The target is a cell surface protein from Acetobacter.

Target sequence: MEGRMIPSSFLASRLGFSQVPLEEPAMAIPHALFVFLIESYLRSQPFHEEAYLRSNPDVAEALRAGHIPSAKEHYVTQGYWEERDGACPPFCEDWYLSQNPDVAVAVMQGECPSGAAHYTLYGRREGRCPCPELAPLYAAWQAVSAPAPQRAN

Starting nanobody, numbered sequentially rather than by an antibody scheme: EVQLVESGGGVVQPGGSLRLSCAASGFTFSDSEMYWYRQAAGIERELIASINSKGRTMYVDSVKGRFTISRDNSENTMYLQMNSLRAEDTGLYYCAAMIEEDKGYSYDYWGQGTLVTVSS

Backbone model:
């Protein structure tokens, strides 16, 4: 659906936004608005259904049994919030290590078995990018948020 | 075609032991990095242990010293020996594999899980 947007003034009034200019580095928004924006963003993104179903056999069973309407809808409303794997671009080991020298040293010294293990255990929550295709997205999010503490192992 | 099948779950008292197995097929097991995850009700799935193709392991702090991951490449099977089990270890335990399918790009594959219940 192209070019179908509600006016910003309607959105502000219906969702309870203040009209006072913000002078603080952060603002509060209703939880329902936060969820709506995130789900709308997710629905607009590419979704790798086959990879998602391969990585989530319980979801594949539920889809086959007719218990959920689609894999993408499950991901948007549940799987994303559960941090389910497979919906996003794949992990790239060599690239990950090239972008994270602290992890590369830990792997080389035998303190960590791989970049993939580091990403799964620490890197995901630290905001480290798993593959080059997501690098612009991660940079954009990092520009608008505070950096997280990071560890190599 | 890739299949990961967990077994060995059950009900055990605190302080008890269980050994989980993950039978793998449809890929070159000896070249793979393998994982155990667990998921308690209402929370996200968490990595608890990993083992790479050369047998190097990693554990989260909450299981270190109590759980031992191992692999038998001749049987295409990974194991998790769980000792000194606690109530907080209750959950679904998943086997997973990181499999390279494109040059430099790897994908996760998961089993369906086996239930471990630790209750008095």
């Amino acid at each position: 659906m192209e070019g179908r947007m509600i006016p910003s003034s309607f959105l502000a009034s219906r969702l309870g936004f203040s009209q006072v200019p913000l002078e603080e580095p952060a603002m509060a928004i209703p939880h329902a608005l936060f969820v709506f924006l995130i789900e709308s963003y997710l629905r607009s993104q590419p979704f790798h259904e086959e990879a998602y179903l391969r990585s989530n056999p319980d979801v594949a069973e539920a889809l086959r049994a007719g218990h959920i309407p689609s894999a993408k809808e499950h991901y948007v409303t549940q799987g994303y919030w559960e941090e389910r794997d497979g919906a996003c671009p794949p992990f790239c080991e060599d690239w990950y290590l090239s972008q994270n020298p602290d992890v590369a040293v830990a792997v080389m010294q035998g303190e960590c078995p791989s970049g993939a293990a580091h990403y799964t255990l620490y890197g995901r929550r630290e905001g480290r990018c798993p593959c080059p295709e997501l690098a612009p997205l991660y940079a954009a999010w990092q520009a608008v948020s505070a950096p997280a503490p990071q560890r190599a192992n | 075609e890739v299949q990961l099948v967990e077994s060995g779950g059950g009900v055990v008292q605190p302080g008890g032991s269980l050994r989980l197995s993950c039978a793998a097929s449809g890929f070159t097991f000896s070249d793979s990095e393998m994982y155990w995850y667990r998921q308690a009700a209402g929370i996200e799935r968490e990595l608890i242990a990993s083992i790479n193709s050369k047998g190097r392991t990693m554990y989260v702090d909450s299981v270190k010293g109590r759980f031992t991951i191992s692999r038998d490449n001749s049987e295409n099977t990974m194991y998790l020996q769980m000792n000194s089990l606690r109530a907080e270890d209750t959950g679904l335990y998943y086997c997973a594999a990181m499999i390279e399918e494109d040059k430099g790009y790897s994908y996760d594959y998961w089993g369906q899980g086996t239930l471990v219940t630790v209750s008095s």

All structures and binding outcomes here come from computed models of the complex, and none has been measured.

## Round 1: Two serines

After E33S + R56S, how does the binder compare with the starting design?

Prediction: It binds worse.

In the starting binder, E33 in CDR1 hydrogen-bonds to target S114, while R56 in CDR2 rests against target G110 and P113. Serine may be too short for either job, but the variant has no reliable modelled pose to check. The starting design remains the template, the best design so far on which each round builds.

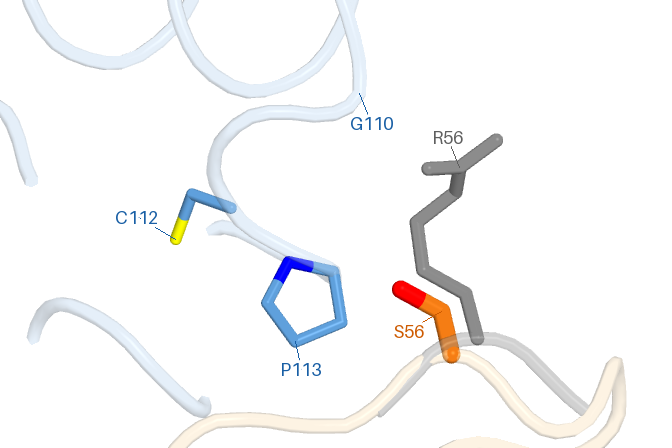
R56S near target G110, C112 and P113, with the old side chain gray, the new one orange and target residues blue. The close-ups each come from a single predicted structure, whose polar contacts are dashed; the discussion ignores those that don't recur across predictions.

## Round 2: Two leucines

Is E33L + G104L beneficial, detrimental or neutral?

Prediction: Detrimental, so the template stays.

Leucine's side chain cannot reproduce the hydrogen bond from binder E33 to target S114. In CDR3, G104 only grazes target F91, C92 and E93, and replacing glycine may restrict the loop's shape. The new pose is uncertain, and either replacement could be responsible.

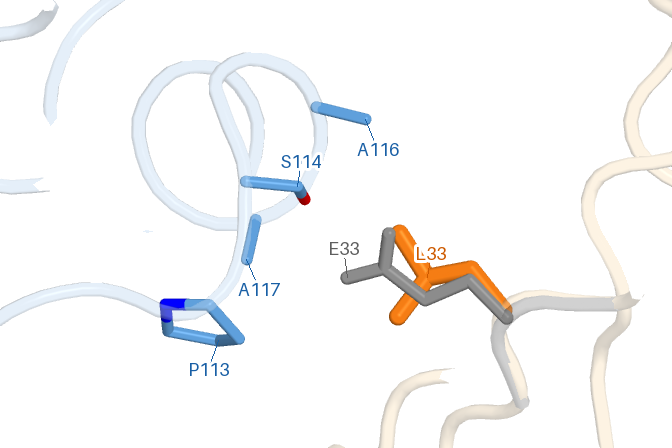
E33L laid onto the template's pose, beside target P113, S114, A116 and A117.

## Round 3: Two tyrosines and a glycine

What does Y35F + G104L + Y109H do to binding?

Prediction: It impairs binding and is dropped.

Binder Y35 just brushes target A116 and A117, whereas Y109 lies against target R54 and hydrogen-bonds to it. The shorter histidine might miss that bond, though the new contacts cannot be read. G104L has now appeared in two setbacks, but never alone.

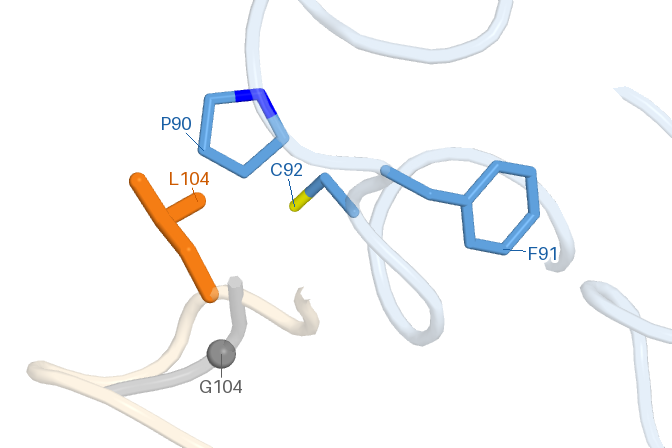
G104L beside target P90, F91 and C92.

## Round 4: An acid in CDR2

Is there any binding benefit from S50D?

Prediction: Yes, a benefit, and D50 enters the template.

Serine and aspartate both make only glancing contact with target P113 and A117, so the local contacts do not explain the gain. Elsewhere, binder M98 settles against target F91 while binder R56 leaves target P113, suggesting a small shift in how the nanobody sits.

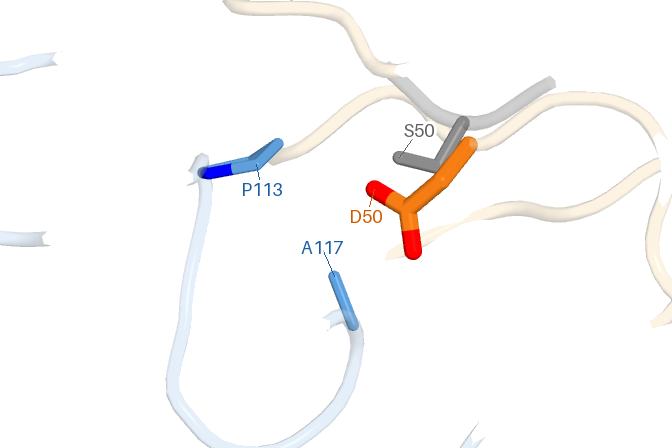
S50D beside target P113 and A117.

## Round 5: A charge in CDR3

Is binding gained or reduced with Y107R?

Prediction: Greatly reduced, and the template keeps Y107.

The binder's tyrosine lies against target P90, and aromatic rings generally pair well with proline. Arginine substitutes a flexible, charged chain that this template seems unable to accommodate. The model gives no trustworthy placement to show why.

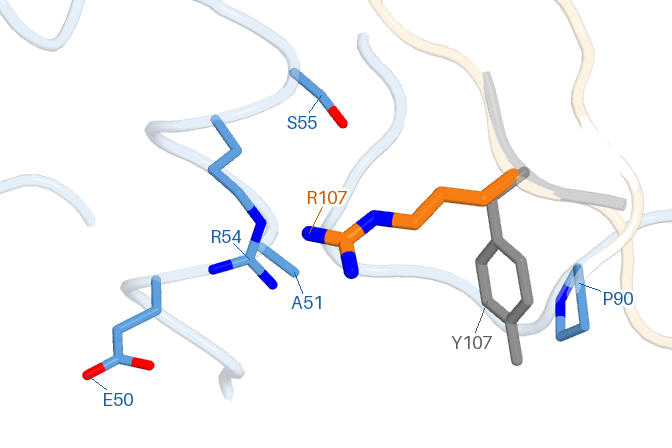
Y107R laid onto the template's pose, among target E50, A51, R54, S55 and P90.

## Round 6: One hydroxyl

Following Y107F, how does the binder compare with the template?

Prediction: It binds far worse and is set aside.

Phenylalanine retains the ring that meets target P90 and lacks only the hydroxyl. Binder Y107 shows no hydrogen bond to the target, and the variant's pose is unresolved, so the contacts leave this large loss unexplained.

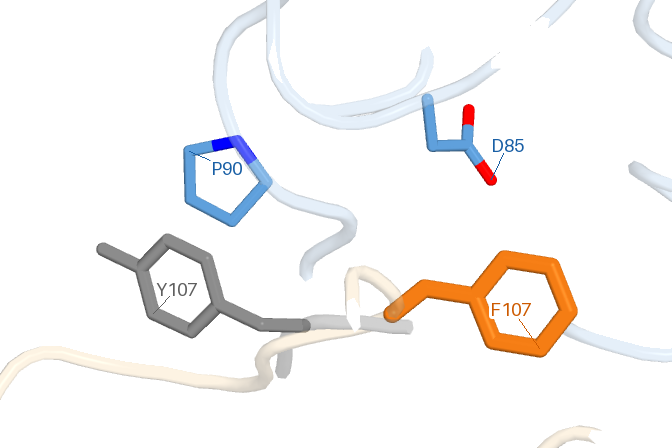
Y107F laid onto the template's pose, near target D85 and P90.

## Round 7: Along CDR3

Which label fits S106Y + Y109R: beneficial, detrimental or neutral?

Prediction: Roughly neutral, so the template is unchanged.

Binder position 106 keeps its hydrogen bond to target F91, a backbone-to-backbone link that needs no particular side chain. Binder Y109 has no steady contact in this template, while R109 leans against target R54, bringing two positive charges together. Binder R56 also trades its contacts with target G110 for P113. These gains and costs may cancel.

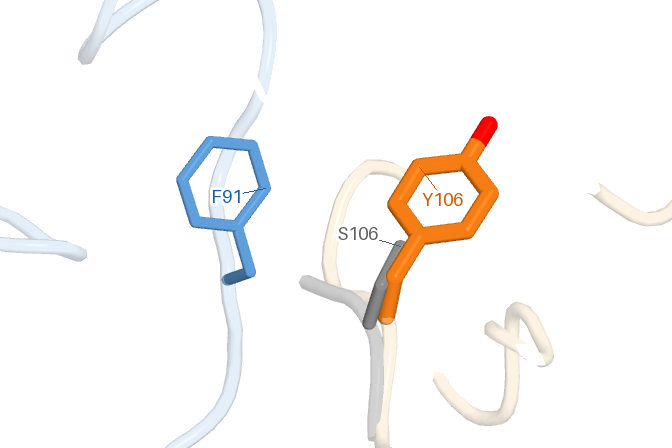
S106Y beside target F91.

## Round 8: Shorter side chains

How does M98L + Y107A affect binding?

Prediction: It impairs binding, and neither replacement is kept.

In CDR3, M98 nestles against target F91 and A116, and Y107 covers target P90. Alanine removes the ring, and branched leucine may fit differently from flexible methionine. Lost packing is plausible, but there is no dependable pose to confirm it.

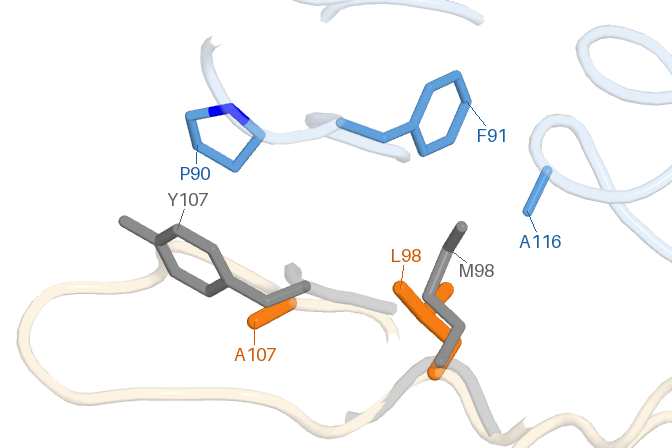
M98L + Y107A laid onto the template's pose, with target P90, F91 and A116.

## Round 9: Tyrosine and methionine

Does R56Y + G104M bring any binding benefit?

Prediction: None. The pair is a liability and is discarded.

Binder R56 touches target G110 and hydrogen-bonds to its backbone, which a rigid tyrosine may struggle to copy. Methionine adds bulk where binder G104 hardly meets the target. The new contacts are uncertain, so the two effects cannot be separated.

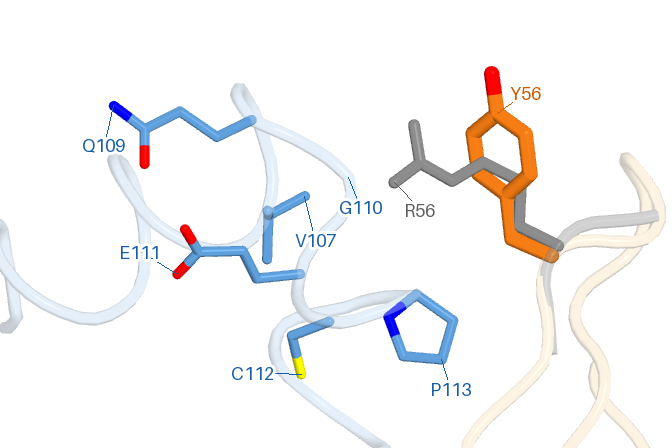
R56Y near target V107 and the stretch from Q109 to P113.

## Round 10: Across CDR2 and CDR3

Does N52F + T57I + Y105E gain or lose binding?

Prediction: It loses a great deal, and the template stands.

Binder N52 sits against target P113 and hydrogen-bonds to its backbone, while binder T57 only skims that proline. Binder Y105 contacts target P90 and E133, hydrogen-bonding to the latter. No clear pose emerges, but phenylalanine cannot supply asparagine's side-chain bond, and E105 would probably face the negative charge of target E133.

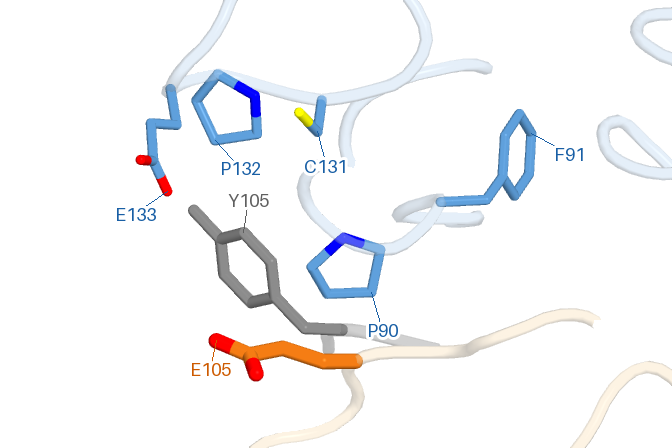
Y105E among target P90, F91, C131, P132 and E133.

## Round 11: Two aspartates and a tyrosine

With D50V + Y107R + D108S, how does the binder compare with the template?

Prediction: It binds far better and becomes the new template.

Binder V50 fits against target P113 and A117, small nonpolar residues that D50 scarcely touched. Binder R107 keeps the contact with target P90, adds A51 and hydrogen-bonds to the backbone of G86 and C88. Binder S108 retains a backbone hydrogen bond to target S55 and bonds to target D85, where D108 had put acid beside acid. On the cost side, R107 lies near positive target R54, and binder M98 loses its packing with target F91.

Y107R alone was strongly unfavorable in round 5, so context matters. Perhaps removing the neighboring repulsion lets CDR3 settle where arginine can reach the target backbone, but no single replacement can take the credit.

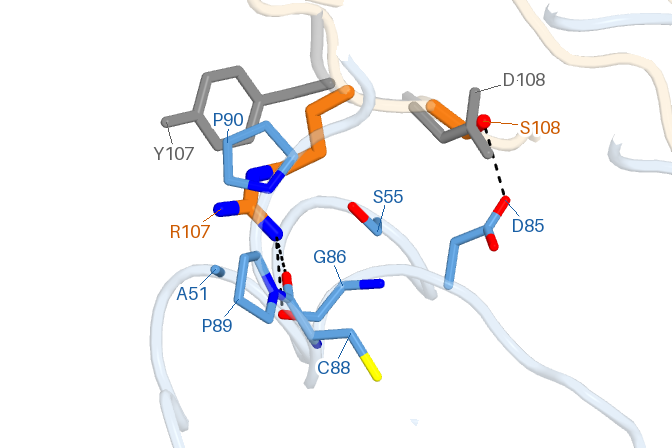
Y107R + D108S with target A51, S55, D85, G86, C88, P89 and P90.

## Round 12: Three rings

Would you call E33P + Y35W + R107Y beneficial, detrimental or neutral?

Prediction: Strongly detrimental, so nothing carries forward.

Restoring tyrosine removes the binder arginine that bonds to target G86 and C88. In CDR1, proline removes the partner of target S114 and constrains the backbone, while tryptophan adds bulk near target A116 and A117. Without a credible pose, all three remain suspects.

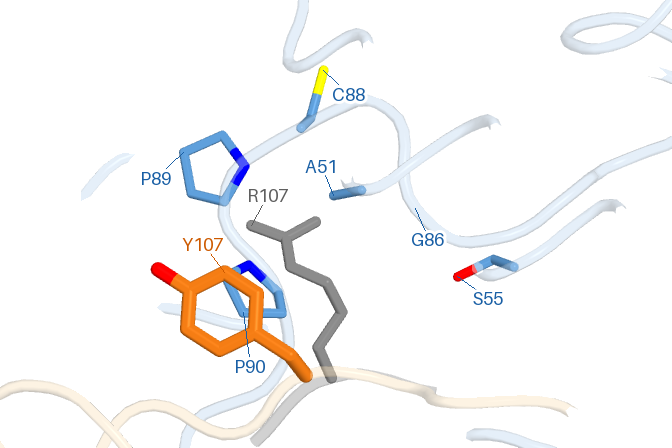
R107Y among target A51, S55, G86, C88, P89 and P90.

## Round 13: Reshaping CDR3

What happens to binding with E101D + Y105P + Y109L?

Prediction: It is severely impaired, and the template holds.

Here binder E101 only grazes target R54, and binder Y109 rests on it. Binder Y105 does more, spanning target P90, C92 and E133 with a hydrogen bond to E133. Losing that ring is a likely cause, though it is not tested alone and the variant cannot be placed reliably.

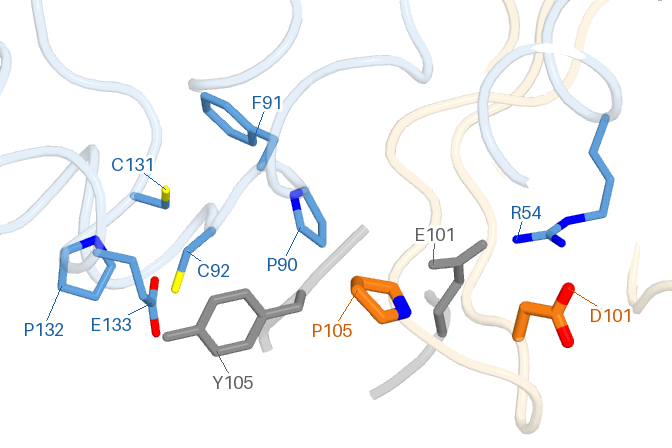
Y105P + E101D laid onto the template's pose, near target R54, P90, C92 and E133.

## Round 14: Valine and arginine

Is any binding benefit expected from E33V + Y105R?

Prediction: None. It is a major liability and is not kept.

Valine cannot replace the hydrogen bond from binder E33 to target S114. Arginine could in principle pair with target E133, but may cover target P90 and C92 less well than binder Y105 does. The pose is too uncertain to tell.

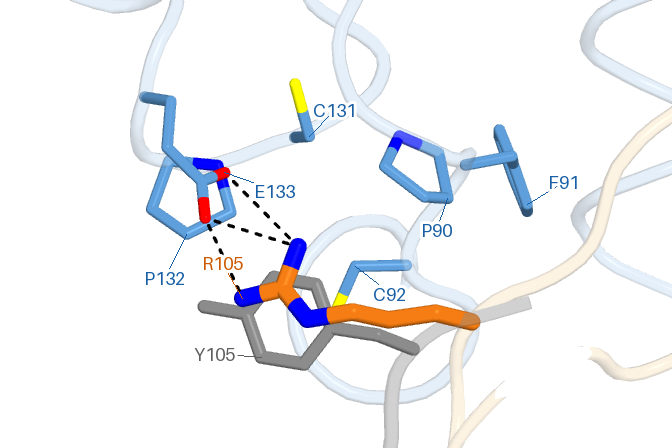
Y105R beside target P90, F91, C92, C131, P132 and E133.

## Round 15: Moving an arginine

Is binding gained or reduced with R56N + Y109R?

Prediction: Gained, and both replacements join the template.

Binder N56 gives up arginine's packing against target G110 and P113, keeping just a light touch on P113. Binder R109 lies along target R54, as tyrosine did, and adds a hydrogen bond to its backbone despite the like charges. That bond was absent in neutral round 7 and may help here, although both the template and the accompanying replacement differ.

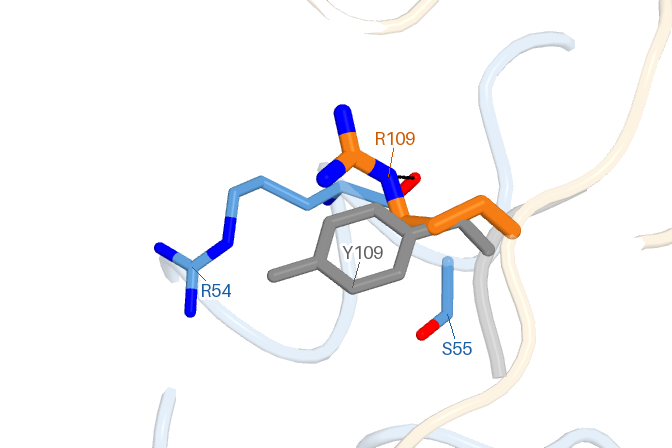
Y109R beside target R54 and S55.

## Round 16: Two polar positions

Following N52V + E101Y, how does binding compare with the template's?

Prediction: It is far worse, and the pair is dropped.

Binder V52 still touches target P113 but loses asparagine's hydrogen bond to its backbone. Binder Y101 trades glutamate's salt bridge with target R54 for contact with P90. Binder V50 and Y105 also slip off target P113 and P132, respectively. The new packing appears to be a poor exchange for those interactions.

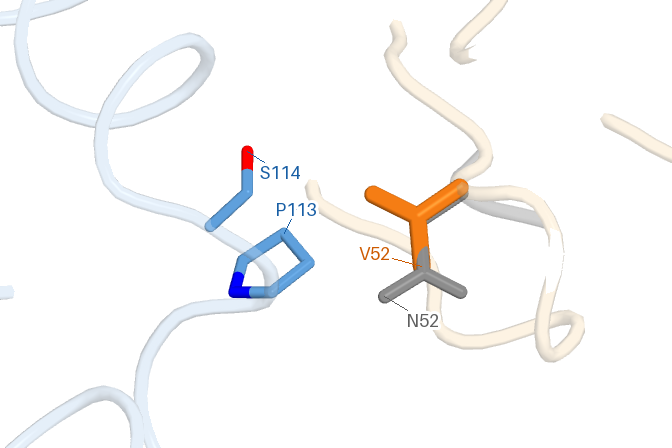
N52V beside target P113 and S114.

## Round 17: Moving a tyrosine

Is Y105R + S108Y best labelled beneficial, detrimental or neutral?

Prediction: Detrimental, so the template stays.

Binder R105 keeps target P90 and C92 and forms a salt bridge with E133, but loses tyrosine's packing against P132 and E133. Binder Y108 gains a hydrogen bond to target T120 while giving up those to D85, and binder W110 leaves target P57. The new bonds apparently do not repay the lost fit.

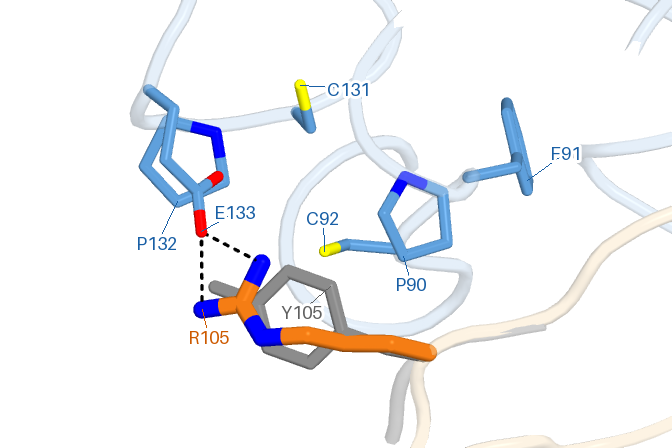
Y105R with target P90 to C92 and C131 to E133.

## Round 18: Neighboring aromatics

What does S106Y + R107F do to binding?

Prediction: It sharply impairs binding and is not adopted.

Binder Y106 preserves the backbone link to target F91 and adds contact with E93. Binder F107 holds only target P90, losing A51 and the bonds to G86 and C88. Binder Y105 also loses target P132, and binder S108 its backbone bond to target D85. Since S106Y was part of a neutral pair in round 7, R107F is the likelier cause.

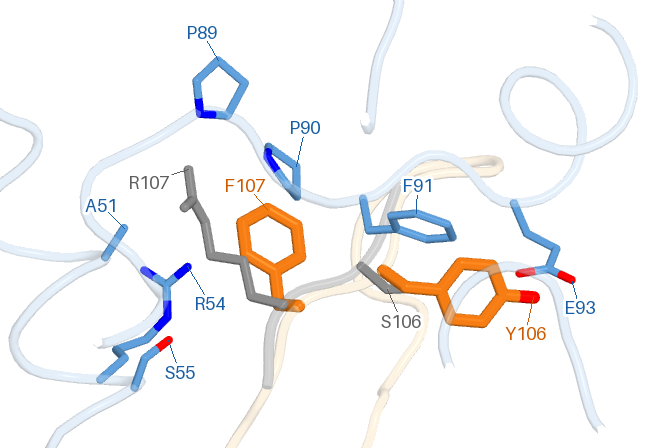
R107F + S106Y among target A51, R54, S55, P89, P90, F91 and E93.

## The resulting design

The best design overall comes from round 15: EVQLVESGGGVVQPGGSLRLSCAASGFTFSDSEMYWYRQAAGIERELIAVINSKGNTMYVDSVKGRFTISRDNSENTMYLQMNSLRAEDTGLYYCAAMIEEDKGYSRSRWGQGTLVTVSS

It carries S50V + R56N + Y107R + D108S + Y109R and is predicted to bind far better than the start, with moderate confidence in the modelled interface.

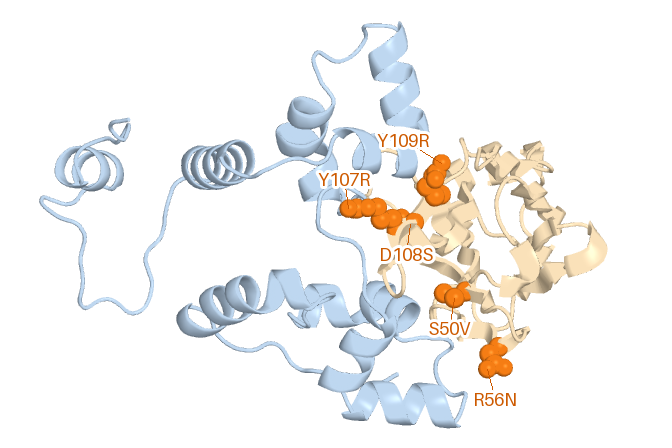
The whole final complex, with the target pale blue, the binder pale orange and side chains that differ from the start as orange spheres.

## What this target wants

The predictions favor a CDR3 that combines packing with hydrogen bonds, often to the target's backbone. That means tyrosine at 105 against target P90, C92, P132 and E133, a backbone link from 106 to target F91, and a small, uncharged polar residue at 108 beside target D85. Arginine at 107 reaches target G86 and C88, but is favored only in designs that also carry V50 and S108. Binder E101 and R109 engage target R54 through its charge and its backbone, respectively.

Around target P113 to A117, the models favor a compact nonpolar residue at binder position 50 and the hydrogen-bonding side chains of binder N52 and E33. Position 56 can do without arginine, at least alongside R109.

The predictions discourage replacing binder E33, N52, G104 or Y105, though each was changed only in combination, and putting an aromatic ring in place of R107. They also caution against judging by charge alone: a new salt bridge accompanies one predicted loss, while like charges sit close together in the best design.